# Designing a minibinder for immunity protein 50

An exposed β-strand poses a particular chemical problem. Its backbone offers hydrogen bonds to any strand that lies alongside it, but a binder must also suit the side chains around it, covering hydrophobic ones without stranding charges away from water. This was the problem on immunity protein 50 of a polymorphic toxin system from Gammaproteobacteria, where the site mixed strands and loops, with nonpolar patches beside acidic residues.

Target sequence (possibly one domain of the protein): MKFDNRYIIEIGSLIIQSDDLTTEDWDSVSIIFDVGEGHVANSGFIYLGNDVEPCIAEIDDEPVAIDNKVIEFREHIESVSGHKFKQLLVQIERGSGKIKIDFEFDNHERWKITPSNINEIKGYLKPNFD

Starting minibinder, 84 residues: MITILDIAVPAPDSDDLVRLTLVVEEQDLGKFLTVYLNDADGRRLVALLQRRPGAPDGDWRAYHKDNTIPDEVLDAAIRAADRV

Modelled complex:
Amino acid sequence: MKFDNRYIIEIGSLIIQSDDLTTEDWDSVSIIFDVGEGHVANSGFIYLGNDVEPCIAEIDDEPVAIDNKVIEFREHIESVSGHKFKQLLVQIERGSGKIKIDFEFDNHERWKITPSNINEIKGYLKPNFD
Amino acid sequence: MITILDIAVPAPDSDDLVRLTLVVEEQDLGKFLTVYLNDADGRRLVALLQRRPGAPDGDWRAYHKDNTIPDEVLDAAIRAADRV
Repeated sequence: MKFDNRYIIEIGSLIIQSDDLTTEDWDSVSIIFDVGEGHVANSGFIYLGNDVEPCIAEIDDEPVAIDNKVIEFREHIESVSGHKFKQLLVQIERGSGKIKIDFEFDNHERWKITPSNINEIKGYLKPNFD
Repeated sequence: MITILDIAVPAPDSDDLVRLTLVVEEQDLGKFLTVYLNDADGRRLVALLQRRPGAPDGDWRAYHKDNTIPDEVLDAAIRAADRV
């Protein structure tokens, strides 16, 4: 599937401007966007060495800016693939500037974070760029 | 220990109440707050937060947040969870 990479660059740029990522040190981050009808949620983790902290992608004063860009990207992906993703995983490595994405079109619970799975899923979602 | 609270919170810029179900779960890593928004269509997860052991009241970090919960409503949920 071929799509316009400018969406990913823009989403990545907005994520690194989020409050959590501008106020804390980090090596890498995983952000999950859950997209439904009329709403977007985001969730995720900051990784620094062996430490893992909670993270959401929200810019102060513009709390829905990142979510709105994800909606625009979802419309683009639908226009080129015929399918709407239910979840979008965005992973960023700070030192290299690398961005990696993954789509989930069918299982809206693939990357769902819960109190019962949090210790397992934080390891599963740890970014690996090499 | 698991505590379940049903609360109603004034919506910003509205006469309506926002109805929430809060699940507060105590674990070794502190308290977890799961926030469900209740509406005519059902119950929807809108936030998951953690307060670490020893952290002061109000010091909750979010693992998950839905863009439809107003910040003022989430703040009220946090205050209710702190009283548990």

All structures and outcomes here were computed rather than measured, with each effect judged by comparing predicted interfaces.

In the starting model, the binder's fifth strand made backbone hydrogen bonds from Y63 to target G44 and from K65 to target N42. Binder F32 and L48 covered parts of a hydrophobic patch formed by target I113, P115 and I118. Binder R52, R61 and K65 formed salt bridges with target E53, E24 and E58, respectively. Each round applied one change to the best design so far and was compared with that design.

## Round 1: R44Y

The change R44Y, in the binder's fourth strand, improved the modelled interface and was carried forward. Both arginine and tyrosine rested against target H39, so a neutral aromatic ring may simply have suited that histidine better than a flexible, charged chain.

Other contacts shifted too. Binder R61 added a salt bridge to target E53, and binder Y63 reached target I113. In the binder loop after strand five, D66 lost its hydrogen bond to target H39, while N67 traded backbone pairing with target V40 for a hydrogen bond to the backbone of target A57.

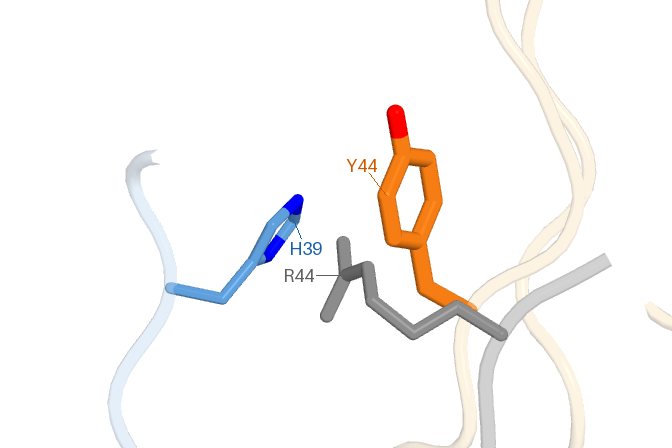
R44Y is shown beside target H39, with the old side chain in gray, the new one in orange and target residues in blue. The close-ups each come from a single predicted structure, whose polar contacts are dashed; the text counts only contacts that most of the models share.

## Round 2: D66E

With D66E in that binder loop, predicted binding was much weaker. The aspartate had only grazed target H39, V40 and A41. Glutamate, one carbon longer, hydrogen-bonded to H39 and lay against H39 and A41. However, binder Y44 lost its hold on H39, and binder L48 left target I113 and T114. The new bond seems to have come at the expense of more useful packing.

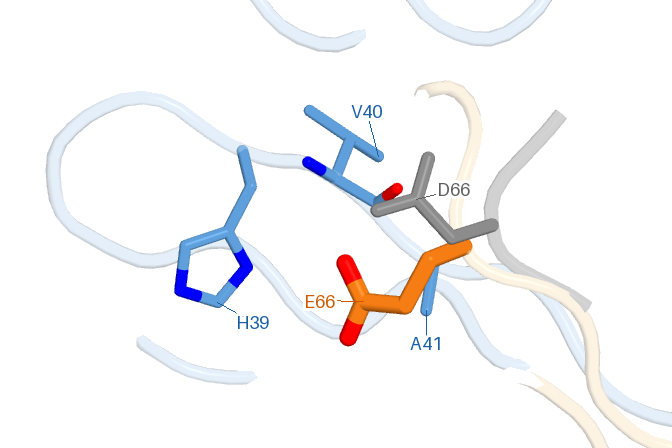
D66E is shown with target H39, V40 and A41.

## Round 3: D66A

Shortening the same binder residue with D66A made the modelled interface deteriorate. Alanine settled against target A41, and binder N67 returned from target A57 to V40. The contacts from binder R61 to target E53 and from binder Y63 to target I113 disappeared. Although the aspartate had made little direct contact, its polar group may have helped to position the loop.

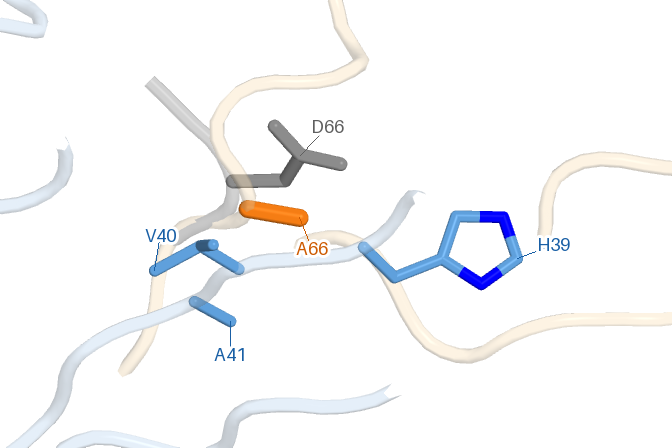
D66A is shown near target H39, V40 and A41.

## Round 4: A62H

Predicted binding was weaker after A62H, in the binder's fifth strand. Histidine kept the alanine's contact with target I56 and added a backbone hydrogen bond to target C55. Meanwhile, binder Y44 parted from target H39, binder H64 from target A41, and binder R61 from target E53. The larger side chain probably altered how the strand sat against the target.

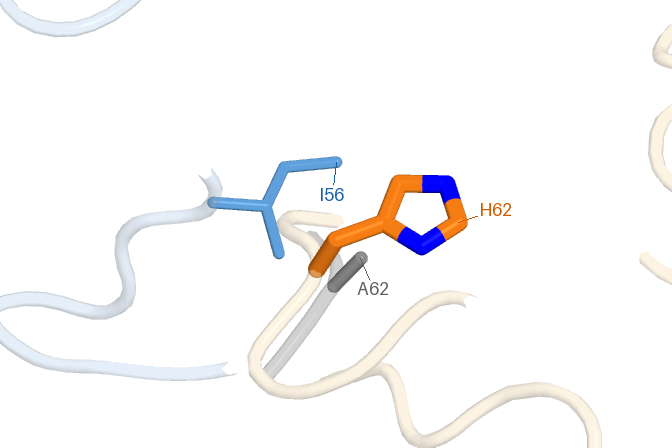
A62H is shown against target I56.

## Round 5: D66N

The binder loop change D66N left the modelled interface essentially unchanged and was not kept. Where aspartate had only brushed the target, asparagine formed a hydrogen bond to the backbone of target V40. These side chains are nearly identical in size and both are polar, which suggested that the negative charge itself was dispensable.

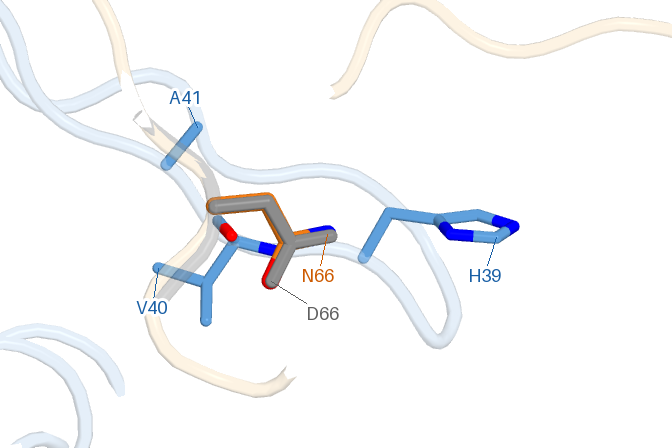
D66N is shown alongside target H39, V40 and A41.

## Round 6: A62L

The modelled interface deteriorated with A62L in binder strand five. Leucine, like alanine, touched target I56, normally a good hydrophobic partner. Yet binder Y44 lost target H39, binder Y63 lost target I113, and binder D66 moved back onto target H39 and A41. Since both a polar ring and a nonpolar branched chain had fared worse than alanine, limited room was the likeliest explanation.

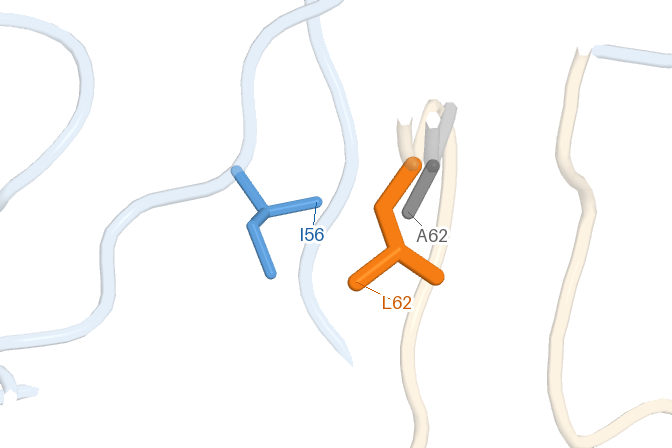
A62L is shown next to target I56.

## Round 7: D66H

Placing histidine in the binder loop, D66H, made predicted binding far weaker. The ring pressed against target H39 and A41, which aspartate had hardly reached. As with glutamate, binder Y44 came away from H39, and binder L48 from target I113 and T114. Similar losses from an acid and a ring pointed toward size rather than charge.

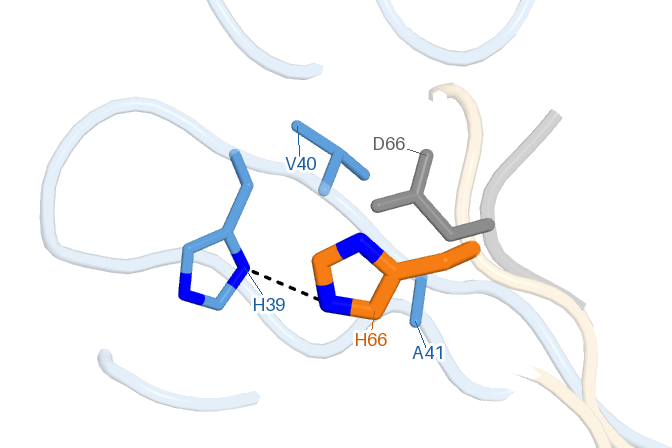
D66H is shown with target H39, V40 and A41.

## Round 8: L45P

L45P, in the binder's fourth strand, gave weaker predicted binding. Leucine had lightly touched target K112, whereas proline made no lasting contact, and binder H64 also lost target A41. Proline lacks a backbone NH and restricts backbone angles, so it may have distorted the strand that carried binder Y44 and L48.

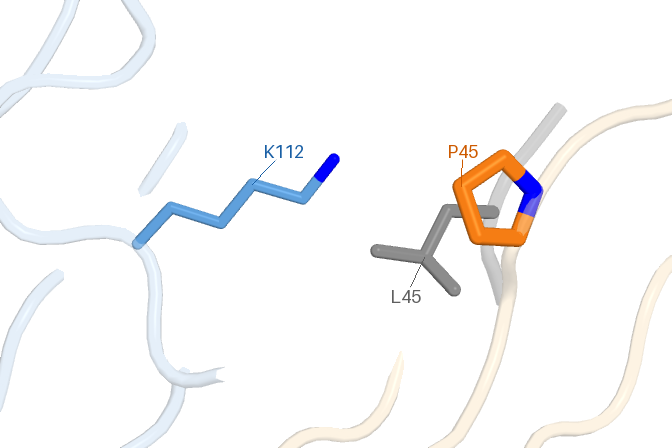
L45P is shown near target K112.

## Round 9: Y63F

Removing a hydroxyl from binder strand five with Y63F caused the modelled interface to deteriorate. Phenylalanine preserved the backbone bond to target G44 and the contacts with target P54, I113 and I118, but exchanged target F45 for T114 and P115. Binder L48 lost target I113 and T114, and binder R61 lost its bridge to target E53, although binder L29 reached target N119. The hydroxyl may have helped hold the ring in a position that left room for L48.

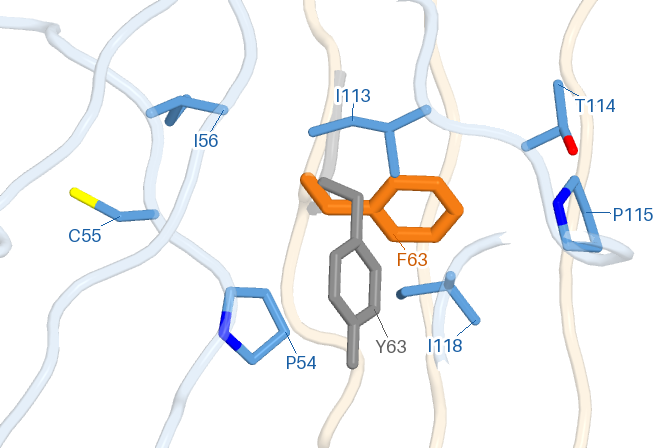
Y63F is shown among target P54, C55, I56, I113, T114, P115 and I118.

## Round 10: D66W

A large deterioration of the modelled interface followed D66W in the binder loop. Tryptophan covered target H39 and A41, which aspartate had only skimmed. Binder Y44 again lost H39, binder H64 lost A41, and the bridge from binder R61 to target E53 broke. Every larger residue tried at position 66 had thus taken over the contact with H39, suggesting competition with Y44 for the same surface.

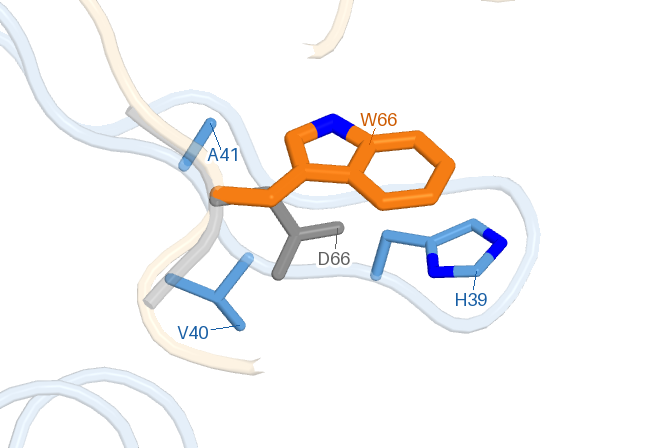
D66W is shown beside target H39, V40 and A41.

## Round 11: Y44F

Predicted binding became much weaker with Y44F in binder strand four. Unlike tyrosine, phenylalanine kept no stable contact with target H39, and binder D66 hydrogen-bonded to that histidine instead. Binder R61 lost target E53, binder H64 lost target A41, and binder N67 lost target A57. An aromatic ring alone was therefore insufficient. The hydroxyl appeared to matter, although no hydrogen bond from it to the target had been identified.

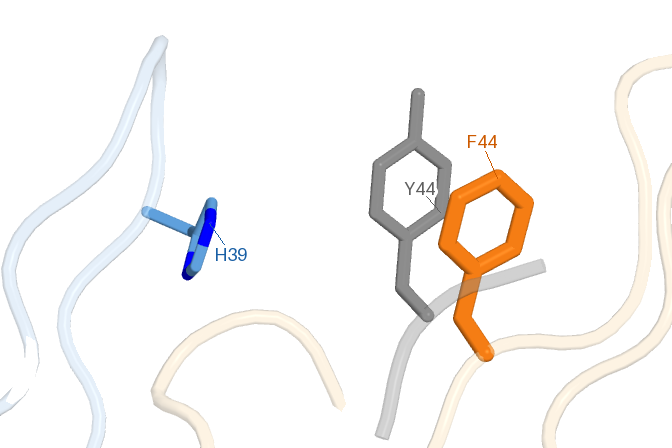
Y44F is shown with target H39.

## Round 12: E25A

The change E25A, in the binder's second strand, made the modelled interface deteriorate sharply. Glutamate had made only glancing contact with target P115, and alanine had no steady partner. Binder F32 also lost P115, while the distant contacts from binder Y44 to target H39 and from binder R61 to target E53 vanished. So slight an original contact could not explain this; the glutamate may have supported the binder's own structure.

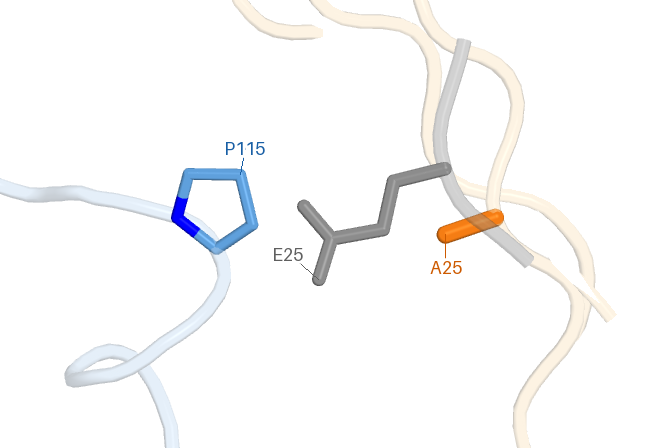
E25A is shown near target P115.

## Round 13: Q27N

Predicted binding was stronger with Q27N, in a binder loop, and the change joined Y44 in the best design so far. Glutamine had leaned on target P115, while the shorter asparagine scarcely reached it. Drawing a polar amide back from the hydrophobic patch might have eased crowding, but the contacts alone did not establish why this helped.

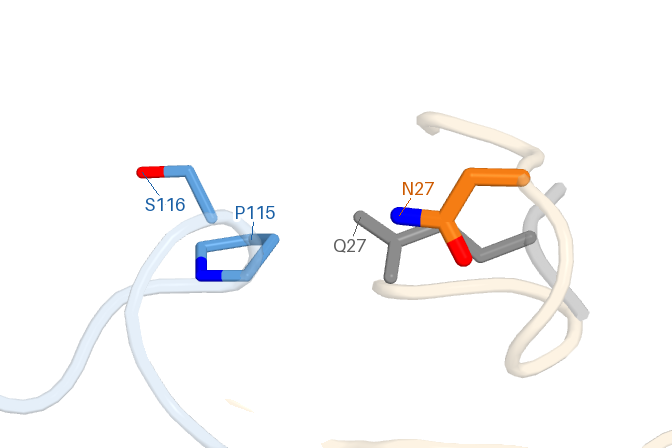
Q27N is shown with target P115 and S116.

## Round 14: P70Y

P70Y, in the binder loop leading to the helix, made no appreciable difference to predicted binding and was set aside. Neither proline nor tyrosine had a persistent contact with the target, so the added aromatic surface apparently found nothing there to cover.

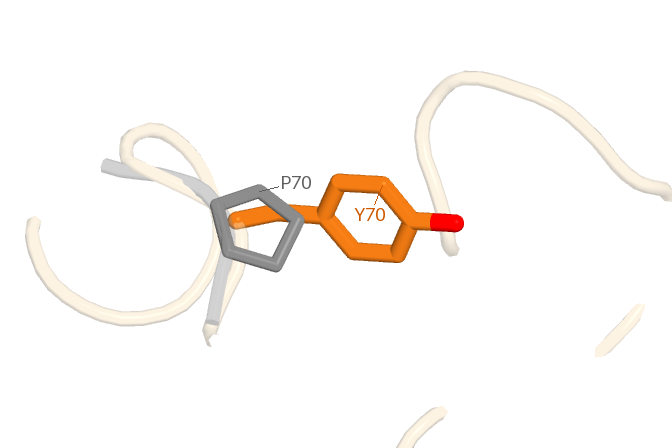
P70Y is shown, with no target residue close enough to be drawn.

## Round 15: I4T

The modelled interface improved with I4T, in the binder's first strand, and the change was retained. Neither residue touched the target consistently, so the contacts offered no explanation. Threonine keeps the β-branching that suits a strand while adding polarity, and it may have acted through the binder's fold.

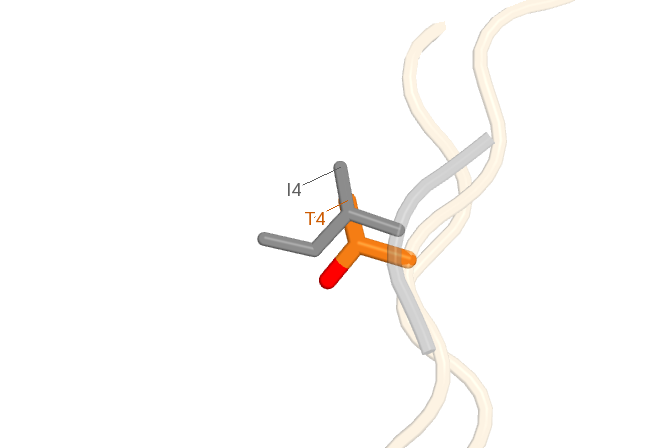
I4T is shown, with no target residue near enough to appear.

## Round 16: Y44R

Restoring the original residue in binder strand four, Y44R, made predicted binding weaker. Arginine still lay against target H39, as tyrosine had, but binder D66 regained its hydrogen bond to that residue. Binder R61 lost target E53, and binder N67 lost target A57 and E58. This reversed several shifts from round 1 and showed that the preference for tyrosine persisted with N27 and T4 in place.

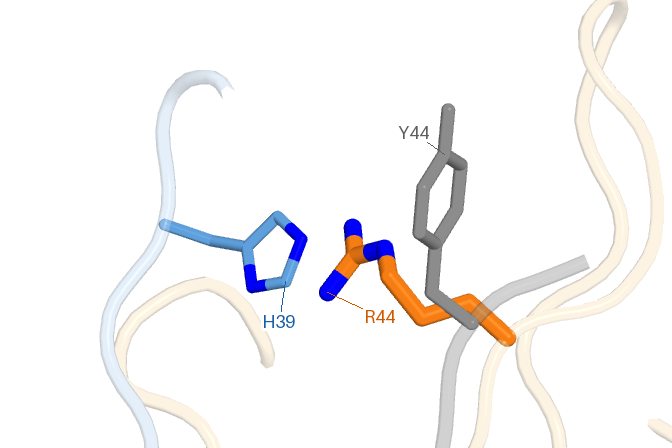
Y44R is shown against target H39.

## Round 17: K65L

With K65L, in binder strand five, predicted binding stayed about the same, and lysine was kept. Leucine maintained the backbone bond to target N42 and the packing on target I56, but could not form the salt bridge to target E58. Binder H64 gained target D34, while binder R61 lost its bonds to target E24 and P54, and binder Y63 lost its backbone bond to target G44. The contacts did not explain why these losses cost so little.

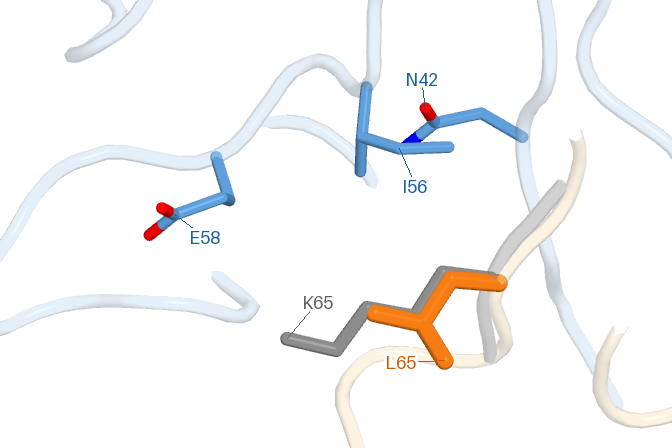
K65L is shown with target N42, I56 and E58.

## The resulting design

The best design overall came from round 15 and carried I4T, Q27N and R44Y. Its interface was confidently modelled, and its predicted binding was much stronger than that of the starting design.

Final sequence: MITTLDIAVPAPDSDDLVRLTLVVEENDLGKFLTVYLNDADGRYLVALLQRRPGAPDGDWRAYHKDNTIPDEVLDAAIRAADRV

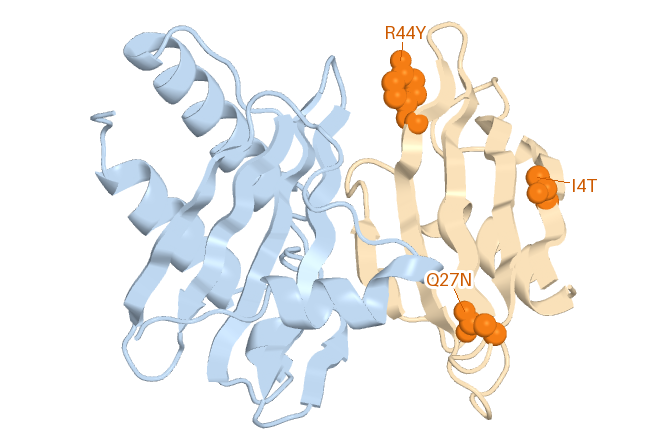
The final complex is shown with the target in pale blue, the binder in pale orange and the side chains that differ from the start as orange spheres.

## What this target wants from a binder

The predictions favored a binder strand paired with target N42 and G44, supported by hydrophobic packing from binder F32 and L48 on the patch around target P115. Along that strand, they preferred tyrosine to phenylalanine at 63, among target F45, P54, I113 and I118, and a small alanine at 62, against target I56. Binder H64 covered target A41 and S43. Binder R52 and R61 supplied positive charge to the acidic region at target E24 and E53, though neither was varied. Position 65 accepted either lysine or leucine.

Near target H39, the models favored tyrosine at binder position 44 and a short polar residue, aspartate or asparagine, at 66. In the final model, binder N67 hydrogen-bonded to the backbone of target A57 and P63 and to target D67. At or beyond the edge of the interface, the predictions preferred glutamate at binder position 25, asparagine at 27 and threonine at 4, for reasons that remained uncertain.

They disfavored added bulk at binder positions 62 and 66, alanine at 25 or 66, proline at 45, and removal of the hydroxyl from either Y44 or Y63. Above all, they favored keeping the existing packing intact, since a new contact at the changed residue often came with losses elsewhere and weaker predicted binding.